Mutations in a minibinder designed against a DUF2199 protein

The target, a DUF2199 domain-containing protein from an Omnitrophica bacterium: MNEERRICSVCGEFHPQAEMELAFRRPDLVCELPVAEREADCLESDDICILRKEHYFIRAVLPMPVADRKEPYRIGLWVEVDKVDFQRVHALWDDPAQADEPPFAVRIANHIPQLPQTLGLSASLQLTGRTTRPEISIGDPAHPLYTEQQDGIDMGRIDEYNHLF

The starting binder, 88 residues long: MARILRELRNFLRQLAEVAEEMERARDPEERREARRRFIDLVIDAFFFIRANRDSLSDEDNQRIYRILRSYARRLGLEDILDMLEGRR

Structure prediction before any mutation:
């Protein structure tokens, strides 16, 4: 039985590479707020964030194929939608046919440090079912993240993504 | 305190109106519209609690939450509250 093992260069502890995926706790706009303002101005849950009834965010996953492996690498991140689309997603939240809804136009709400600026990057959001998080497809072919999502990444690239913890 | 009670009363009236609209909806589009209004009202309630946190007790907050859940349960929409609270 061979598991690829790595010692984290930041903390010095053993982390099995296949168990780690990059994830963002909050949209960047919310992370930038002082705690007192966040507590007053944001409504947050595991899957949504609403800032001042002006910005509407949904938690999603960005899947990327991995060479020589069936399971994708998934970045957990936030997207911004306009209010009308947010209301539609919310209304479909418990609908067993939600995946039939066409994808929503969204913008990435986190910057991924291993990439050129991703904050504001155009994407689409596909609802996937009542018990699964929506999935993101990058919409700008000029951004390297689009190419990685289309072509896939290798284990070395996964290690680069995972070094932000 | 008079402003908070007035806003709460107006909020409760709107909840009752939406519940009646959903129960009387004749087609899927009318039901979807009422559902959108319910979602908006629930969001407004969560922000109302935050805006008045210095004036509302924990007991007041729990009462407002219980009223919201009672309407949500009546309408079969408890998942809307669960989504905002992080319960799925």
């Amino acid at each position: 039985m061979n598991e690829e093992r790595r010692i984290c260069s930041v903390c010095g502890e053993f982390h099995p590479q296949a168990e780690m995926e990059l994830a963002f706790r909050r949209p960047d706009l919310v992370c930038e707020l002082p705690v007192a303002e966040r507590e007053a101005d944001c409504l947050e849950s595991d899957d949504i964030c609403i800032l001042r009834k002006e910005h509407y965010f949904i938690r999603a996953v960005l899947p990327m194929p991995v060479a020589d492996r069936k399971e994708p690498y998934r970045i957990g991140l936030w997207v911004e939608v306009d209010k009308v689309d947010f209301q539609r997603v919310h209304a479909l939240w418990d609908d067993p046919a939600q995946a039939d809804e066409p994808p929503f136009a969204v913008r990435i709400a986190n910057h991924i440090p291993q990439l050129p600026q991703t904050l504001g990057l155009s994407a689409s959001l596909q609802l996937t079912g009542r018990t699964t998080r929506p999935e993101i497809s990058i919409g700008d072919p000029a951004h390297p993240l689009y190419t990685e999502q289309q072509d896939g990444i290798d284990m070395g690239r996964i290690d680069e993504y995972n070094h932000l913890f | 305190m008079a402003r908070i009670l007035r806003e709460l009363r107006n909020f409760l009236r709107q909840l009752a109106e939406v519940a009646e609209e959903m129960e009387r909806a004749r087609d899927p589009e009318e039901r979807r519209e009422a559902r959108r209004r319910f979602i908006d009202l629930v969001i407004d309630a969560f922000f109302f609690i935050r805006a008045n946190r210095d004036s509302l007790s924990d007991e007041d907050n729990q009462r407002i939450y219980r009223i919201l859940r009672s309407y949500a349960r009546r309408l079969g929409l408890e998942d809307i509250l669960d989504m905002l609270e992080g319960r799925r």

The site spanned two stretches of the target. One ran from E39 to K53, through helix, strands and loops, mixing acidic side chains with L43, I48 and I50. The other, from K83 to D94, was mostly helical. All structures and effects described here are predictions from a structural model, plausible but untested. Each variant was compared with the template, the best design up to that point. The first template was the starting binder, which the model could not place reliably.

The first variant carried R36I and R50K, both in binder helix 2, and was predicted to hold the target more tightly. A defined pose emerged, with I36 against target Q87 and A91, while K50 lay along target L43 and hydrogen-bonded to the backbone of E39 and C42. The helix thus reached both stretches of the site, though neither mutation could be credited alone. Both entered the template.

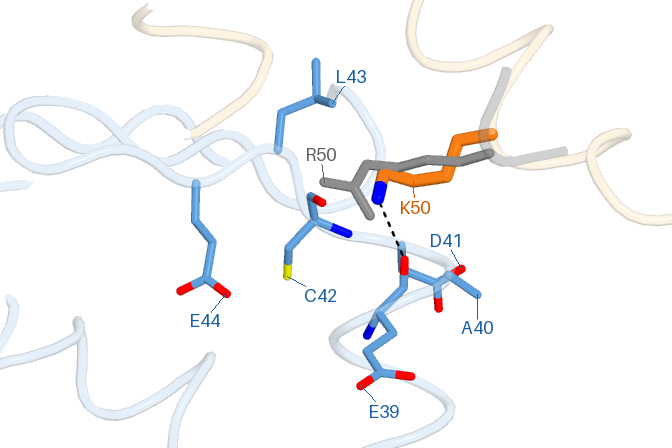
R50K beside target E39, C42 and L43, with the old side chain gray, the new one orange and target residues blue. In every panel, a dashed line is a polar contact in that particular model; some don't hold up in repeat predictions, and the text doesn't count them.

The predicted effect of R32V on binding was strongly favorable. Binder R32 had pressed against target R88, placing two positive charges together. Valine only grazed R88, A91 and L92, and binder E29 formed a salt bridge with R88. Trading repulsion for attraction probably outweighed the packing lost along helix 4. V32 was kept.

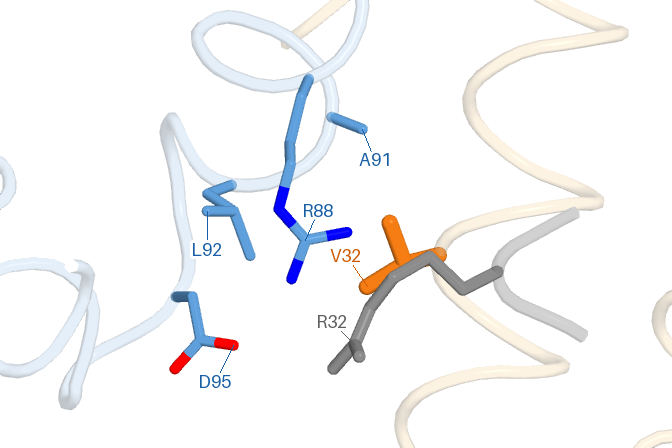
R32V with target R88, A91 and L92.

Next came I80Q, in helix 4, and predicted affinity improved. Isoleucine had hardly reached target H90. Glutamine rested against it and hydrogen-bonded to D94 and the backbone of H90 and A91, while binder M83 regained target I48. An amide seemed to suit this end of the target helix, where backbone oxygens can accept hydrogen bonds. Q80 joined the template.

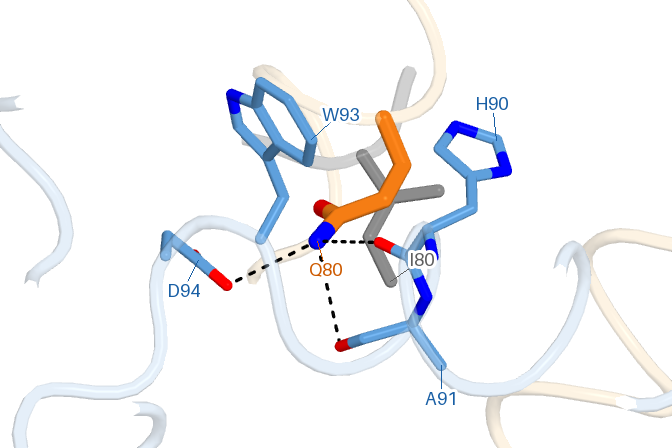
I80Q with target H90, A91, W93 and D94.

With Q80M and M83A on the binder, modelled binding fell below the template's. M80 lay against target H90 and W93 but could not replace the amide's hydrogen bonds. A83 retained W93 but no longer reached I48 or H90, and binder R35 lost its salt bridge to target D94. Either mutation could have been responsible, and neither was kept.

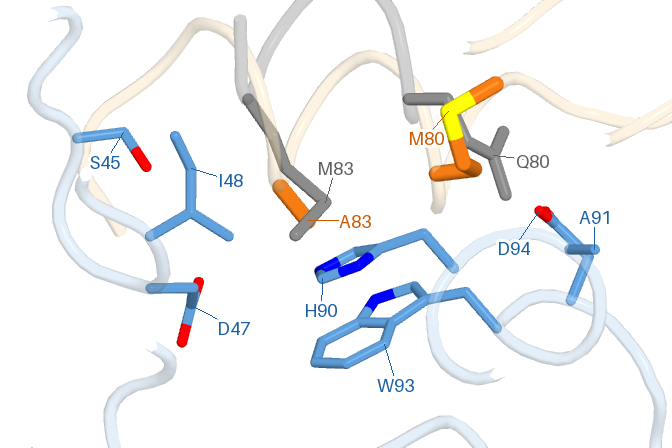
Q80M and M83A with target I48, H90, W93 and D94.

Were R35E adopted, the target would be expected to be held far more weakly. Binder R35 had formed a salt bridge with target D94 and a hydrogen bond to the backbone of A91. Glutamate merely leaned on A91, and putting an acid near D94 probably compounded the loss. The template retained R35.

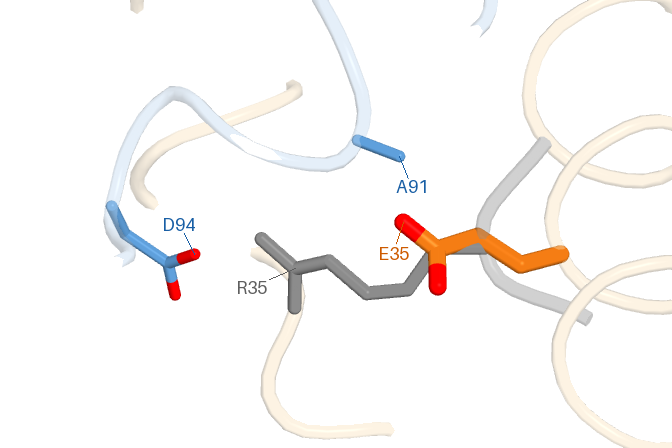
R35E with target A91 and D94.

The computed effect of I39L with M83Q was favorable. Leucine covered target H90 and A91, as isoleucine had. Q83 preserved methionine's contact with target I48 and W93 and hydrogen-bonded to H90, although a backbone bond to S45 was lost. Binder Q80 gained W93 while giving up some hydrogen bonding. The new bond to H90 may have helped, but so may leucine's shape. Both mutations were carried forward.

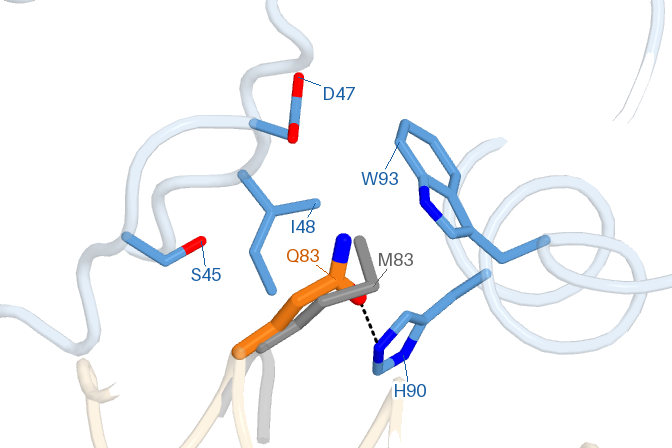
M83Q with target S45, I48, H90 and W93.

K50Y and L84G followed, and predicted affinity worsened sharply. Binder Y50 sat against target E39 and A40, without lysine's bond to the E39 backbone or its contact with L43. Glycine, which also tends to destabilize helices, gave up leucine's contact with target H90. The pose shifted, and binder V32, I36 and L39 each lost packing. The damage could not be divided between the mutations, and both were dropped.

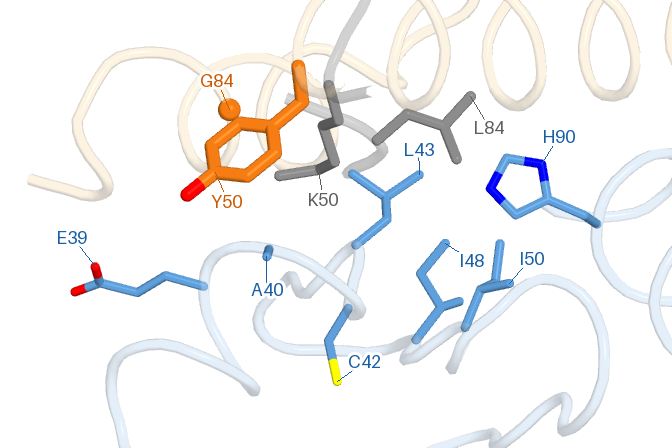
K50Y and L84G with target E39, A40, L43 and H90.

I43V on the binder left modelled binding about level with the template. Isoleucine had rested on target I50 and K53, and valine reached both, along with L43. The extra carbon of isoleucine appeared dispensable, but with no clear gain the template kept I43.

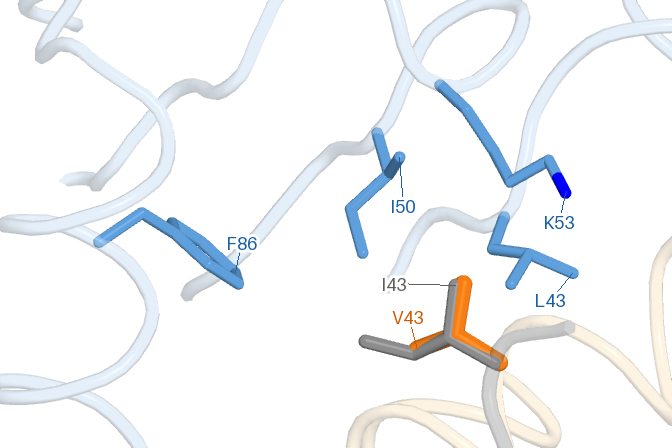
I43V with target L43, I50 and K53.

With A34L and R35K adopted, the target would be held about equally tightly, by prediction. Binder position 34 made no lasting contact as either residue. K35 lost arginine's bond to the backbone of target A91 but preserved the salt bridge with D94. Set beside R35E, this suggested that positive charge mattered more than arginine itself. The template was unchanged.

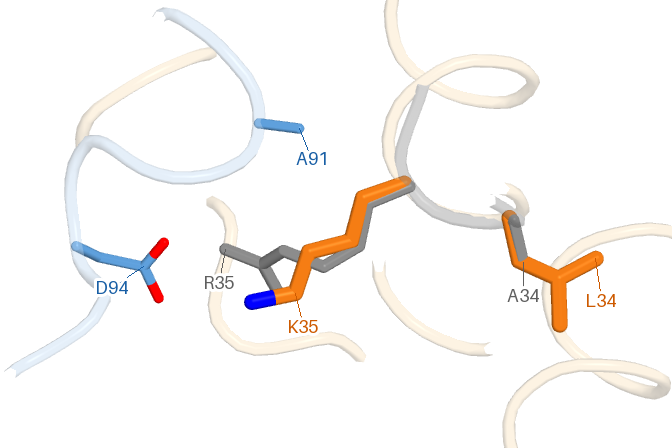
A34L and R35K with target A91 and D94.

The predicted effect of D79K was neutral. Binder D79 had sat near the like charge of target D94. Lysine removed that pairing but settled against W93 without forming a salt bridge, while binder Q80 lost W93 and Q83 gained target D47. The repulsion may have been mild, or the changes may have cancelled. D79 stayed.

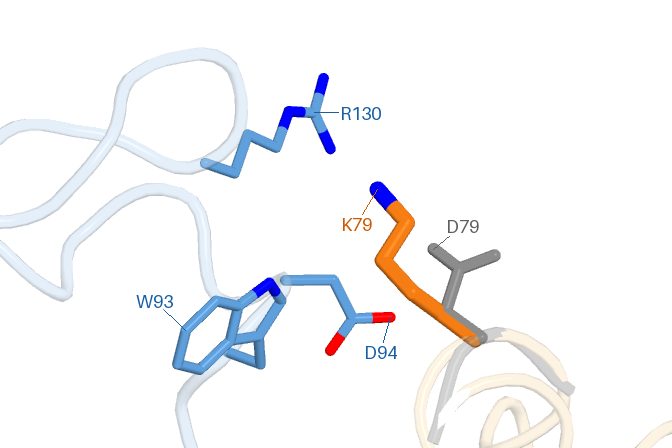
D79K with target W93, D94 and R130.

Next were D40G and R88F, and computed affinity worsened. Binder D40 had made a salt bridge with target K83 and a hydrogen bond to Q87, both of which vanished with glycine. The binder's own R88, in a loop, had only brushed target S45 and D46, and phenylalanine found no stable partner. Losing D40 was the likelier cause, though it was not tested alone. Neither mutation was retained.

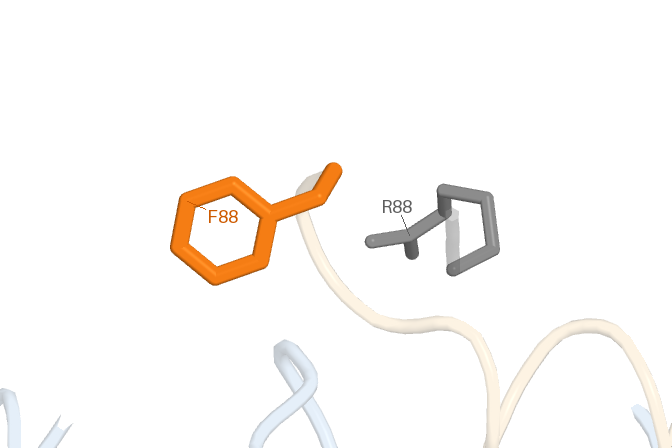
Binder R88F, with the old binder laid onto the new pose and no target residue near enough to be drawn.

With I43T on the binder, predicted binding stayed roughly flat. Threonine made only light contact with target L43 and I50 and no longer lay against K53. The contacts did not explain why this cost so little, although threonine shares the beta-branched shape of isoleucine and valine. The template again kept I43.

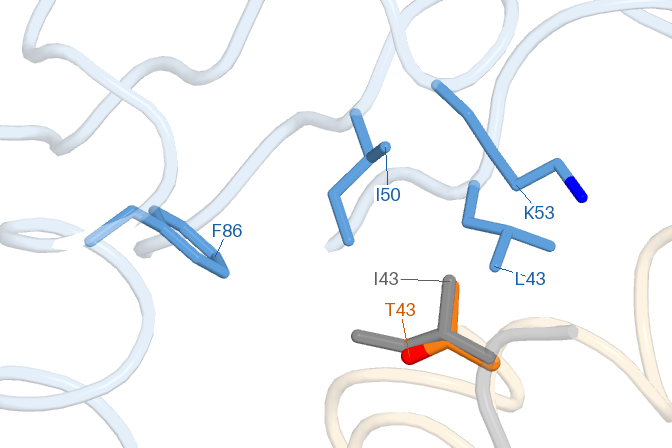
I43T with target L43, I50 and K53.

Were I43L and K50N adopted, the modelled hold on the target would be far weaker. Binder L43 kept target I50 but lost K53. The shorter N50 bonded to the backbone of target A40 instead of E39 and no longer reached target L43. Since threonine had given up K53 at little cost, losing the lysine was a plausible cause, but leucine's different branching could not be excluded. The pair was discarded.

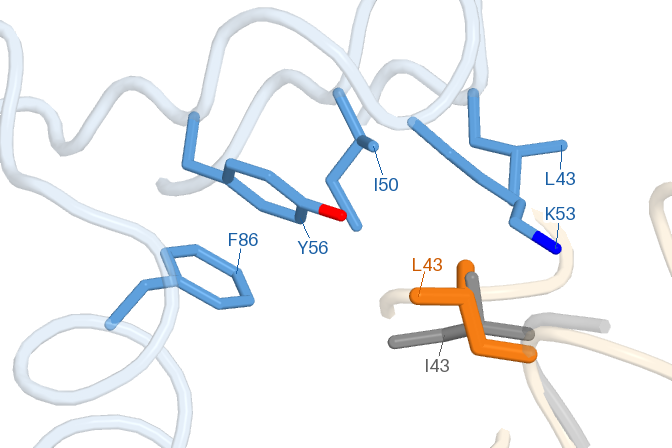
I43L with target L43, I50, K53 and F86.

The computed effect of I43R was severely detrimental. The model could no longer place the binder with confidence, so there were no new contacts to read. Isoleucine had occupied a spot against target I50 and K53, where a long, positive side chain would probably be both crowded and repelled. The mutation was dropped.

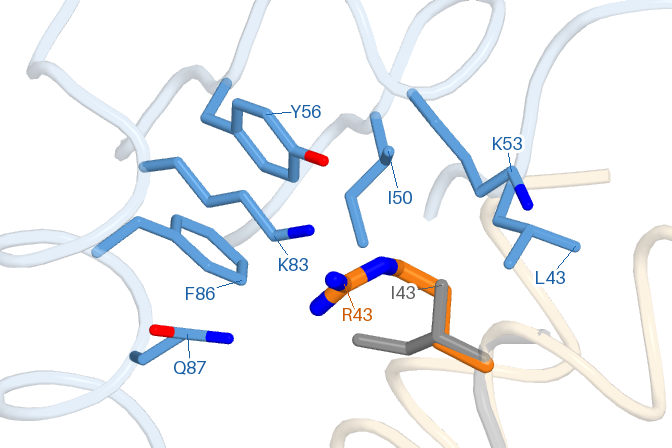
I43R laid onto the earlier design's pose, with target L43, I50, K53 and K83.

I36T and F47A came next, and predicted affinity worsened greatly. Binder F47 had spread its ring across target D41, L43, I50, R52 and K53, whereas alanine scarcely reached K53. T36 kept target Q87 but lost R88. Removing the ring probably did more harm, although the pairing left that unproven. Both were set aside.

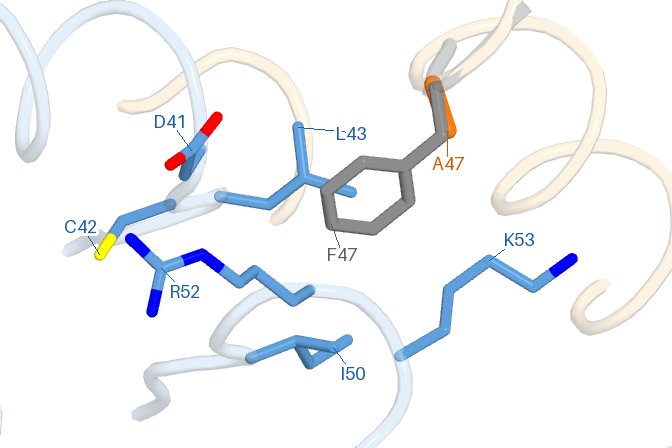
F47A with target D41, L43, I50, R52 and K53.

L39A on the binder sent modelled binding far below the template's. Leucine had covered target H90 and A91, and alanine only skimmed H90. Binder V32 also lost target L92, I36 lost R88, and R35 lost its bond to the A91 backbone. Bulk at position 39 apparently seated this whole stretch of helix 2. L39 stayed.

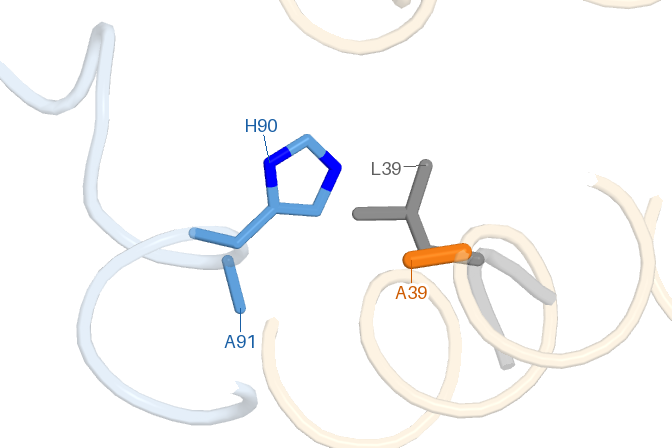
L39A with target H90 and A91.

Were L39I and Q80M adopted, the target would be expected to be held more weakly. I39 still covered target H90 and A91. M80 lay against I48 and H90 but lost glutamine's hydrogen bonds to H90 and D94, and binder V32 and L84 lost packing. Both variants containing M80 had fared worse, which pointed to the missing amide, though neither isolated it. The template stood.

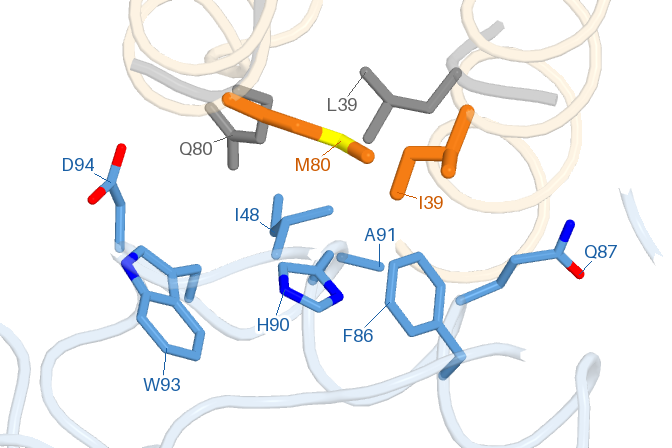
L39I and Q80M with target I48, H90, A91 and D94.

The best design overall carried R32V, R36I, I39L, R50K, I80Q and M83Q. Its interface was modelled with confidence, and it was predicted to bind far better than the starting binder.

Its sequence: MARILRELRNFLRQLAEVAEEMERARDPEERVEARIRFLDLVIDAFFFIKANRDSLSDEDNQRIYRILRSYARRLGLEDQLDQLEGRR

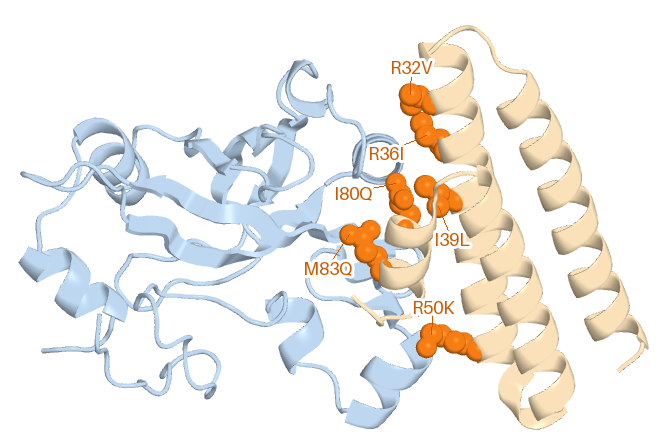
The whole final complex, target pale blue and binder pale orange, with side chains that differ from the start as orange spheres.

The predictions favored a binder whose helix 2 bridged both stretches of the site. Against the target helix, that meant a bulky aliphatic residue at binder position 39 over H90 and A91, flanked by V32 and I36. Against the other stretch, it meant a compact, uncharged residue at 43, where isoleucine, valine and threonine all served. The ring of F47 and the long reach of K50 also appeared useful, though each was replaced only alongside another mutation.

Around that packing, the predictions favored complementary charges: arginine or lysine at binder 35 for target D94, and the acids E29 and D40 for target R88 and K83. Binder D44 also paired with target K53 but was never varied. On helix 4, they favored glutamine at 80, and possibly at 83, for hydrogen bonding around target H90, with L84 resting alongside. Positions 34 and 79 tolerated the changes tried. The clearest things to avoid were arginine at binder 32 or 43, an acid at 35, and a side chain as small as alanine at 39.